Reshaping a minibinder against bacterial S23 ribosomal protein

The binder covers a mostly helical surface of bacterial S23 ribosomal protein, where exposed hydrophobic side chains lie among charged ones.

Target sequence: MSLPKSLLDLKLVQETRKFIVIIYRITDLLPDTEKYGLVSQMRRAVTSILANIVEGYGRETKKDKLHFYIIARGSFREIECFILILKDLSYISIEQYNYLVKSKDVVGGLLTNFIKSKS

Starting binder, 66 residues with two helices: VSDHRVLTAAQRRRAREHLARARERALEEMAGLGISLRYQPEGRAHLDRRLAALDRLLRRYEPRPR

Computed backbone of the complex, before any changes:
């Protein structure tokens, strides 16, 4: 069955989907030596944010839902780590870094507020 | 950006520092979720994969032997 409209209409979900696209585009620029390193792990982590929001949304109890939303927050924290590494390894320009930080801050704020509203 | 760039020792060290902190956070999250992990095997499997992935990246940026 398709995902429900109520889930797809969440600002958190809309912005997370945009952020996933941004991460895929940035990781396309990384050197081939990172294909099975940072490329693979950043794509796993960023898609895991959305996957765990969706998983929690489909759970029946508030406690089960919150469990998966907290795991989504952990995957988001991984992405923050990986973005710092991209900068420190000089894999992205300062302008690309600033754009990534702006994009991740939007998702981070929405996720924090979403978890607060469900706890 | 050059595909053949050799990472410096300082770059490798900074990457390892970030990854170590991320690994510590993942372990703290597992401890904080505590009993709920016993009843949510999907969540446990996800956290185990995160730890394994962080460990693989830590090995990737290990100091090179002399």
């Amino acid at each position: 069955m398709s995902l429900p409209k109520s889930l797809l209409d969440l600002k958190l979900v809309q912005e997370t989907r945009k952020f996933i696209v941004i991460i895929y585009r940035i990781t396309d620029l990384l050197p081939d030596t990172e294909k099975y390193g940072l490329v693979s792990q950043m794509r796993r982590a960023v898609t895991s944010i959305l996957a765990n929001i969706v998983e929690g949304y489909g759970r029946e109890t508030k406690k089960d839902k919150l469990h998966f939303y907290i795991i989504a927050r952990g995957s988001f924290r991984e992405i923050e780590c990986f973005i710092l590494i991209l900068k420190d390894l000089s894999y992205i320009s300062i302008e690309q870094y600033n754009y990534l930080v702006k994009s991740k801050d939007v998702v981070g704020g929405l996720l924090t507020n979403f978890i607060k509203s469900k706890s | 950006v050059s595909d053949h760039r050799v990472l410096t020792a300082a770059q490798r060290r900074r990457a390892r520092e970030h990854l170590a902190r991320a690994r510590e956070r993942a372990l703290e999250e597992m401890a904080g979720l505590g009993i709920s992990l016993r009843y949510q095997p999907e969540g446990r499997a996800h956290l185990d994969r995160r730890l394994a992935a962080l460990d693989r990246l830590l090995r990737r940026y290990e100091p090179r032997p002399r």

All structures and binding outcomes here are computed, and none has been tested experimentally. Each mutant is made from, and compared with, the best design so far, called the incumbent. Replaced residues always belong to the binder, and their contact partners to the target.

1. Arg5 grazes target Ser90, and Ala15 grazes Ile85 and Leu89. What is the call on R5T with A15I: keep, cut, or indifferent? Prediction: Cut; modelled binding worsens greatly. Ile15 rests on Ile85, Thr5 has no steady partner, and binder Leu7, Gln11 and His18 lose some packing. Either replacement may unsettle these neighbours.

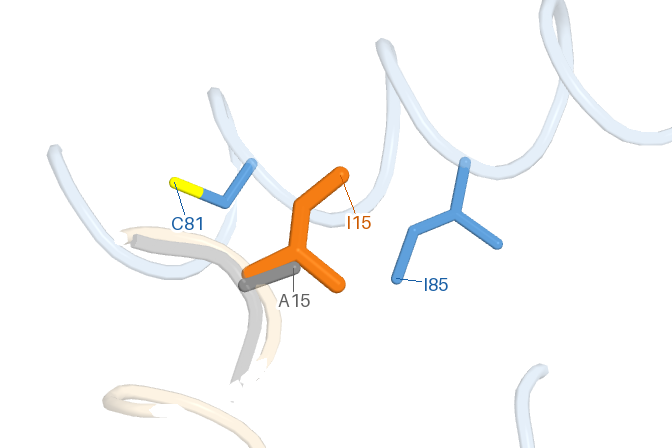
A15I by target Cys81 and Ile85, with the old binder overlaid on the new pose (old side chain gray, new orange, target residues blue). Only one of the repeated predictions is pictured each time, with dashes for its possible hydrogen bonds; the discussion ignores those that don't recur across predictions.

2. Gln11 hydrogen-bonds to the backbone of target Leu89, while Arg50 touches Gly74 and forms a salt bridge with Glu78. Would Q11Y with R50Y bind better or worse than the incumbent? Prediction: Far worse. No reliable pose emerges, so contacts cannot explain the loss.

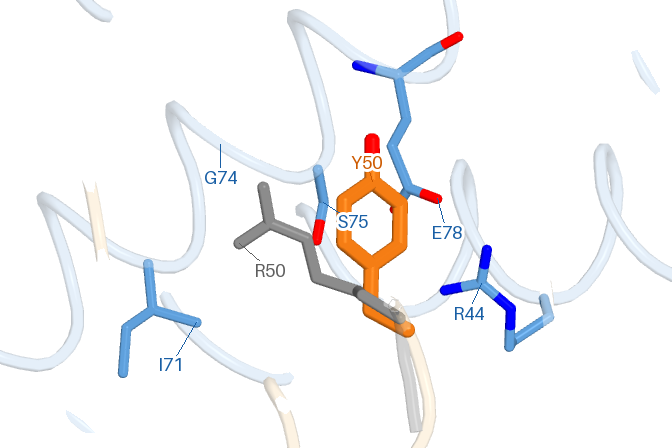
R50Y near target Arg44, Gly74 and Glu78, overlaid on the earlier pose.

3. Ala15 lies near target Ile85 and Leu89; Glu42 pairs with Arg59 and touches Phe68. Does A15L with E42F disrupt association? Prediction: Yes, modelled association weakens. Leu15 packs against Ile85 and Leu89, and Phe42 against Glu55 and Phe68. The added packing may not repay the lost salt bridge.

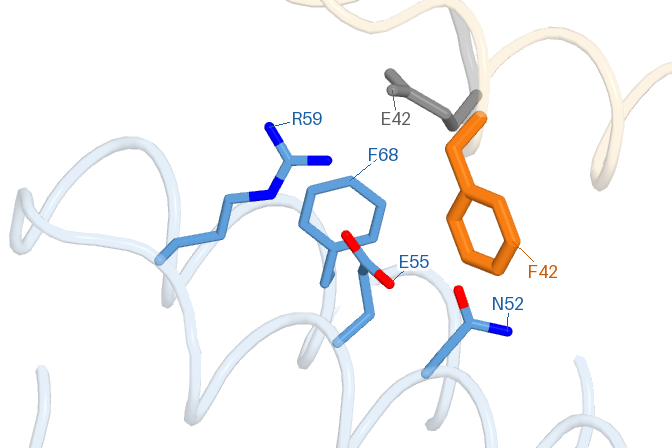
E42F among target Asn52, Glu55, Arg59 and Phe68.

4. Ala53 touches target Gln41, while Arg60 bonds to the Thr33 backbone and pairs with Glu34. Does A53R with R60Y reduce the binder's hold? Prediction: Yes, the expected hold falls sharply. The pose is too uncertain to interpret, though tyrosine cannot supply arginine's positive charge.

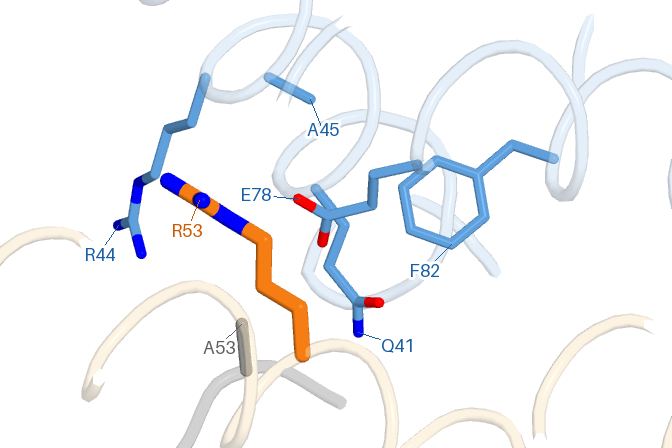
A53R near target Gln41, Arg44 and Glu78.

5. Gln40 hydrogen-bonds to target Arg59 and Asp64, Gly43 skims His67, Phe68 and Ile71, and Arg60 engages Thr33 and Glu34. Does the Q40T, G43M, R60H mutant bind more tightly or more loosely? Prediction: Much more loosely, with no dependable placement. Lost polar bonds or crowding could be responsible.

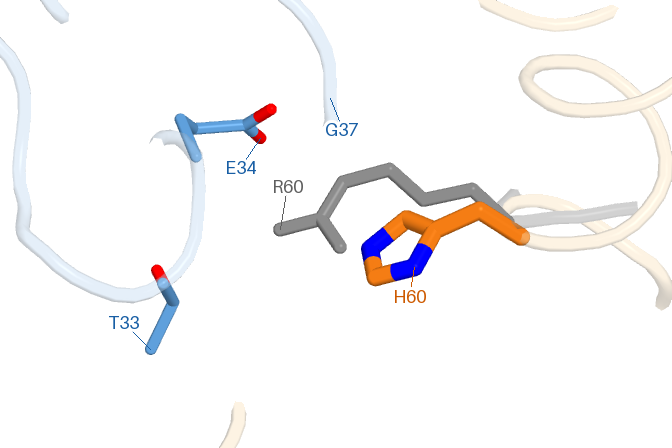
R60H by target Thr33, Glu34 and Gly37, overlaid on the earlier pose.

6. His18 touches target Leu84 and Ile85 and hydrogen-bonds to Asp88; Arg25 sits near the like-charged Arg77. Is H18M with R25E a stronger or weaker binder? Prediction: Much weaker. Met18 retains the packing without the hydrogen bond, and Glu25 scarcely reaches Arg77. In this pose, that bond may matter more than relieving repulsion.

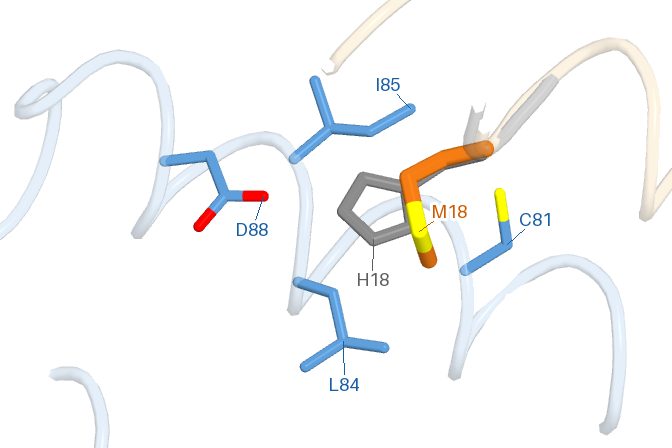
H18M beside target Leu84, Ile85 and Asp88.

7. Leu19 rests on target Phe82 and Ile85, and Arg25 is near Arg77. Keep, cut, or indifferent for L19F with R25K? Prediction: Cut; computed binding is far poorer. Phe19 additionally reaches Leu38, Lys25 has no lasting partner, and binder Arg60 loses its salt bridge to Glu34. The larger ring may displace the second helix.

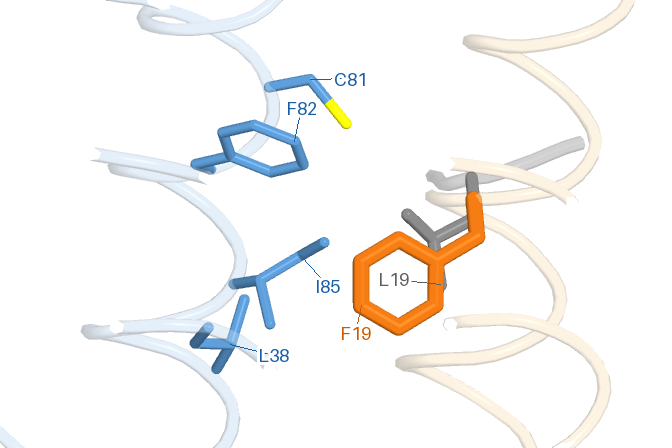
L19F among target Leu38, Phe82 and Ile85.

8. Asp3 lies near the like-charged target Asp32, Ala15 brushes Ile85 and Leu89, and His18 contacts Leu84, Ile85 and Asp88. Would the D3E, A15I, H18M mutant bind the target better or worse than the incumbent? Prediction: Far worse. In a different pose, Glu3 is unengaged, Ile15 meets Cys81, Leu84 and Ile85, and Met18 meets Glu78, Cys81 and Phe82. The new packing apparently fails to compensate for the arrangement it displaces.

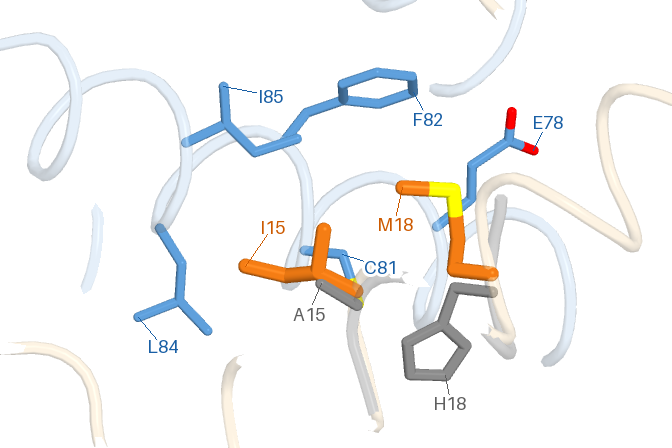
H18M and A15I by target Glu78, Cys81 and Ile85, with the old binder overlaid on the new pose.

9. Arg23 and Ala26, in the first helix, have no steady target partners. Does R23F with A26G disrupt association? Prediction: No, modelled association is promoted, and this mutant becomes the incumbent. The pose shifts, with Phe23 lying on target Gly74 and Gly26 grazing Ile70. Binder Arg5 gains a hydrogen bond to the Leu89 backbone, and Leu7 moves from Tyr91 onto Ile85 and Asp88. Lacking a side chain, Gly74 plausibly leaves room for a ring, although neither replacement is tested alone.

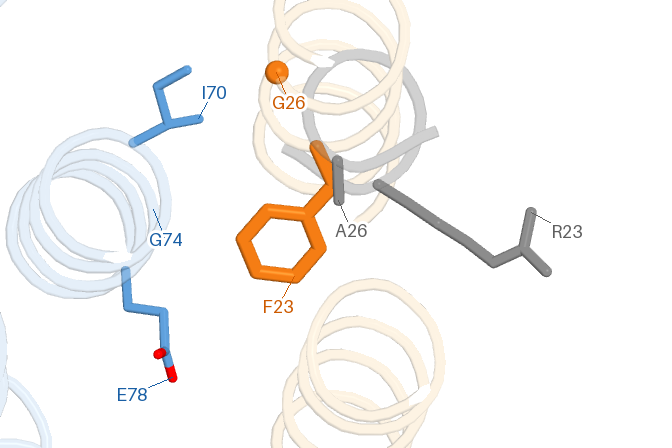
R23F and A26G by target Ile70, Gly74 and Glu78, with the old binder overlaid on the new pose.

10. His18 now hydrogen-bonds to target Glu80 and touches Cys81, while Leu47 rests on Ile71. Does H18F with L47F reduce the hold? Prediction: No, the expected hold is firmer, and both replacements carry forward. Phe18 spans Arg77, Glu80 and Cys81, Phe47 stays on Ile71, and binder Phe23 also reaches Glu78. Either new ring may help by burying more surface.

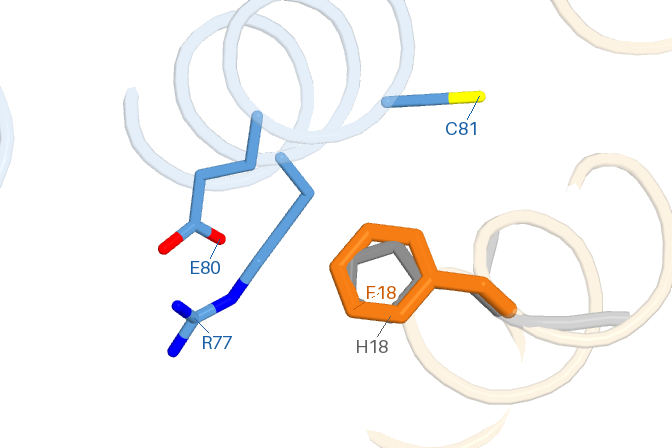
H18F beside target Arg77, Glu80 and Cys81.

11. Asp3 is unengaged, Phe18 covers target Arg77, Glu80 and Cys81, and Gly26 skims Ile70. Does the D3E, F18L, G26A mutant bind more tightly or more loosely? Prediction: Neither; the incumbent stays. Glu3 remains free, Leu18 only brushes Leu84, and Ala26 still skims Ile70. New packing of binder Leu58 against Ile85 may offset the lost ring.

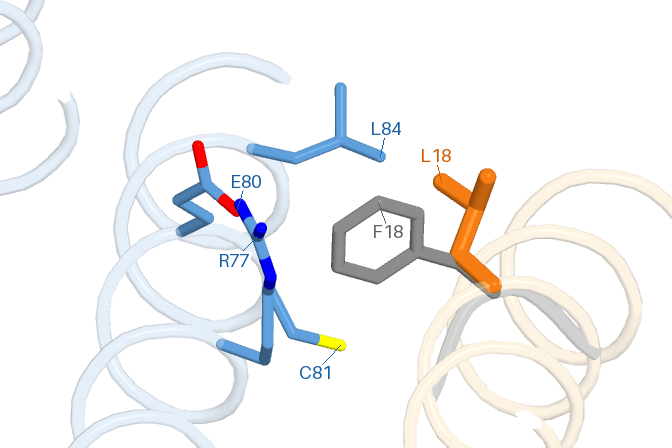
F18L near target Arg77, Glu80, Cys81 and Leu84.

12. Tyr39, in the second helix, lies against target Asp64 and His67; Asp3 and Pro41 lack steady partners. Is the D3E, Y39R, P41A mutant stronger or weaker? Prediction: Stronger, and it becomes the incumbent. Arg39 forms a salt bridge with Asp64 and lies along His67 and Phe68, despite target Arg59 nearby. That charge pair is a plausible cause, but Glu3 and Ala41, though unengaged, could contribute indirectly.

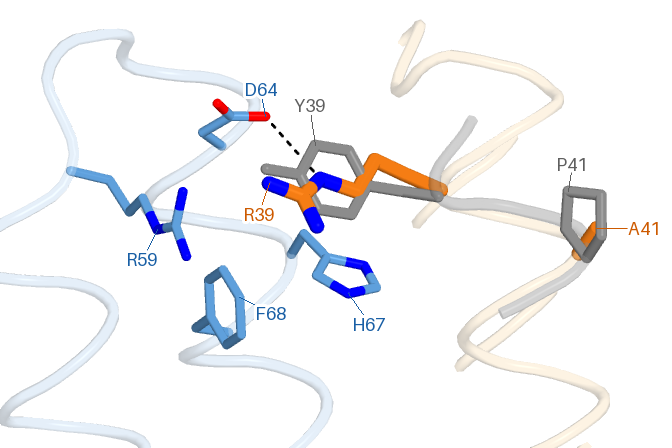
Y39R and P41A near target Arg59, Asp64, His67 and Phe68.

13. Glu29 touches target Ile70 and pairs with Arg73; Leu57 contacts Gly37, Leu38 and Phe82. Keep, cut, or indifferent for E29D with L57M? Prediction: Indifferent; computed binding is flat, so neither is retained. Asp29 keeps the salt bridge but leaves Ile70, and Met57 trades Gly37 for Gln41. Both seem to preserve the essential chemistry.

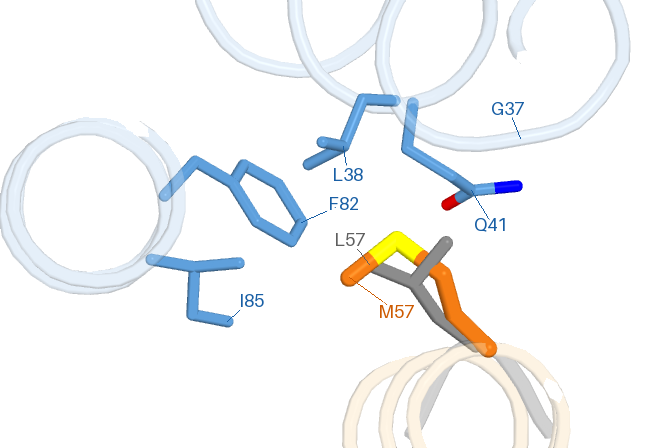
L57M among target Gly37, Leu38, Gln41 and Phe82.

14. Ala15 rests on target Ile85, while Arg50 bonds to Gln41 and pairs with Glu78 beside the like-charged Arg44. Would A15L with R50A bind better or worse? Prediction: About the same; the incumbent stands. Leu15 adds Cys81 and Leu84, and Ala50 merely touches Glu78. Extra packing and reduced repulsion may balance the lost bonds.

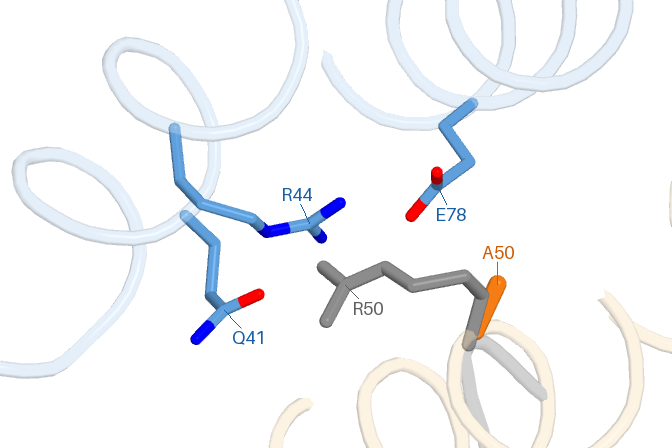
R50A by target Gln41, Arg44 and Glu78.

15. Arg14 grazes target Leu84, and Leu33 touches Ser119. Does R14V with L33D disrupt association? Prediction: No, modelled association is essentially unaffected, and the incumbent remains. Val14 still grazes Leu84, while Asp33 meets Leu66. Both positions probably contribute little.

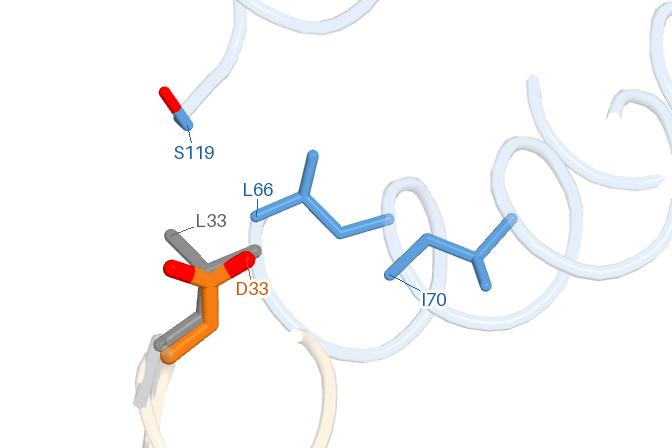
L33D near target Leu66, Ile70 and Ser119.

16. Ala15 contacts target Ile85, and Phe18 covers Glu80 and Cys81. Does A15I with F18M reduce the hold? Prediction: No, the expected hold is about equal, and neither is adopted. Ile15 adds Cys81 and Met18 adds Leu84, while binder Leu54 leaves Cys81. This pose seems to accommodate alternative hydrophobic packing.

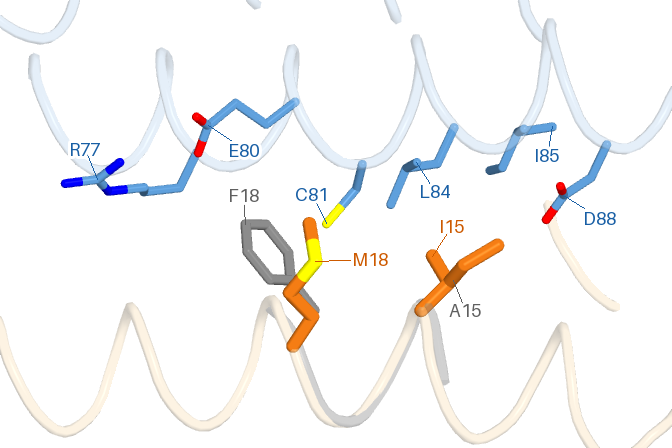
F18M and A15I by target Glu80, Cys81, Leu84 and Ile85.

The best design overall is mutant 12, which carries D3E, H18F, R23F, A26G, Y39R, P41A and L47F and is predicted to bind far better than the start.

Final sequence: VSEHRVLTAAQRRRAREFLARAFERGLEEMAGLGISLRRQAEGRAHFDRRLAALDRLLRRYEPRPR

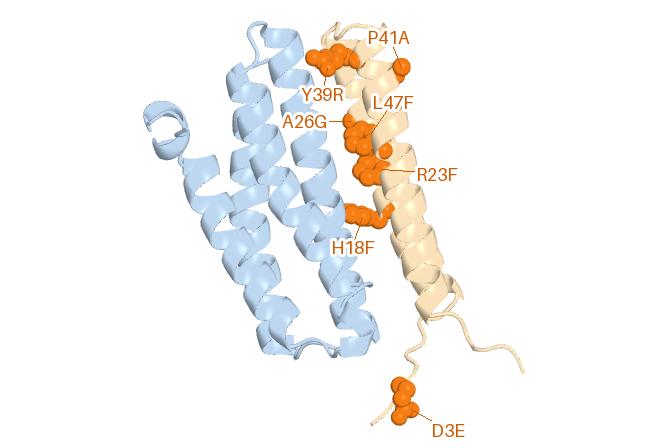
The final complex, with the target pale blue, the binder pale orange and side chains that differ from the start as orange spheres.

The predictions favor a binder with a hydrophobic centre: Phe23 over target Gly74 and Glu78, Phe47 on Ile71, and Phe18 by Glu80 and Cys81. Leucine or methionine also appears tolerable at binder position 18, as does either at position 57, against target Leu38 and Phe82. Around this centre they favor complementary charges: binder Arg39 with target Asp64, an acidic residue at 29 with Arg73, and Arg60 with Glu34. Because replacements come in groups, these individual roles remain inferences.

The predictions discourage replacing binder Arg60, putting phenylalanine at 19 or 42, and introducing tyrosines at 11 and 50 together, although all of these are tried only in the starting design. Context matters: larger side chains at binder position 15 accompany losses there and make no clear difference in the later pose, so added contact alone is no reason to expect tighter binding.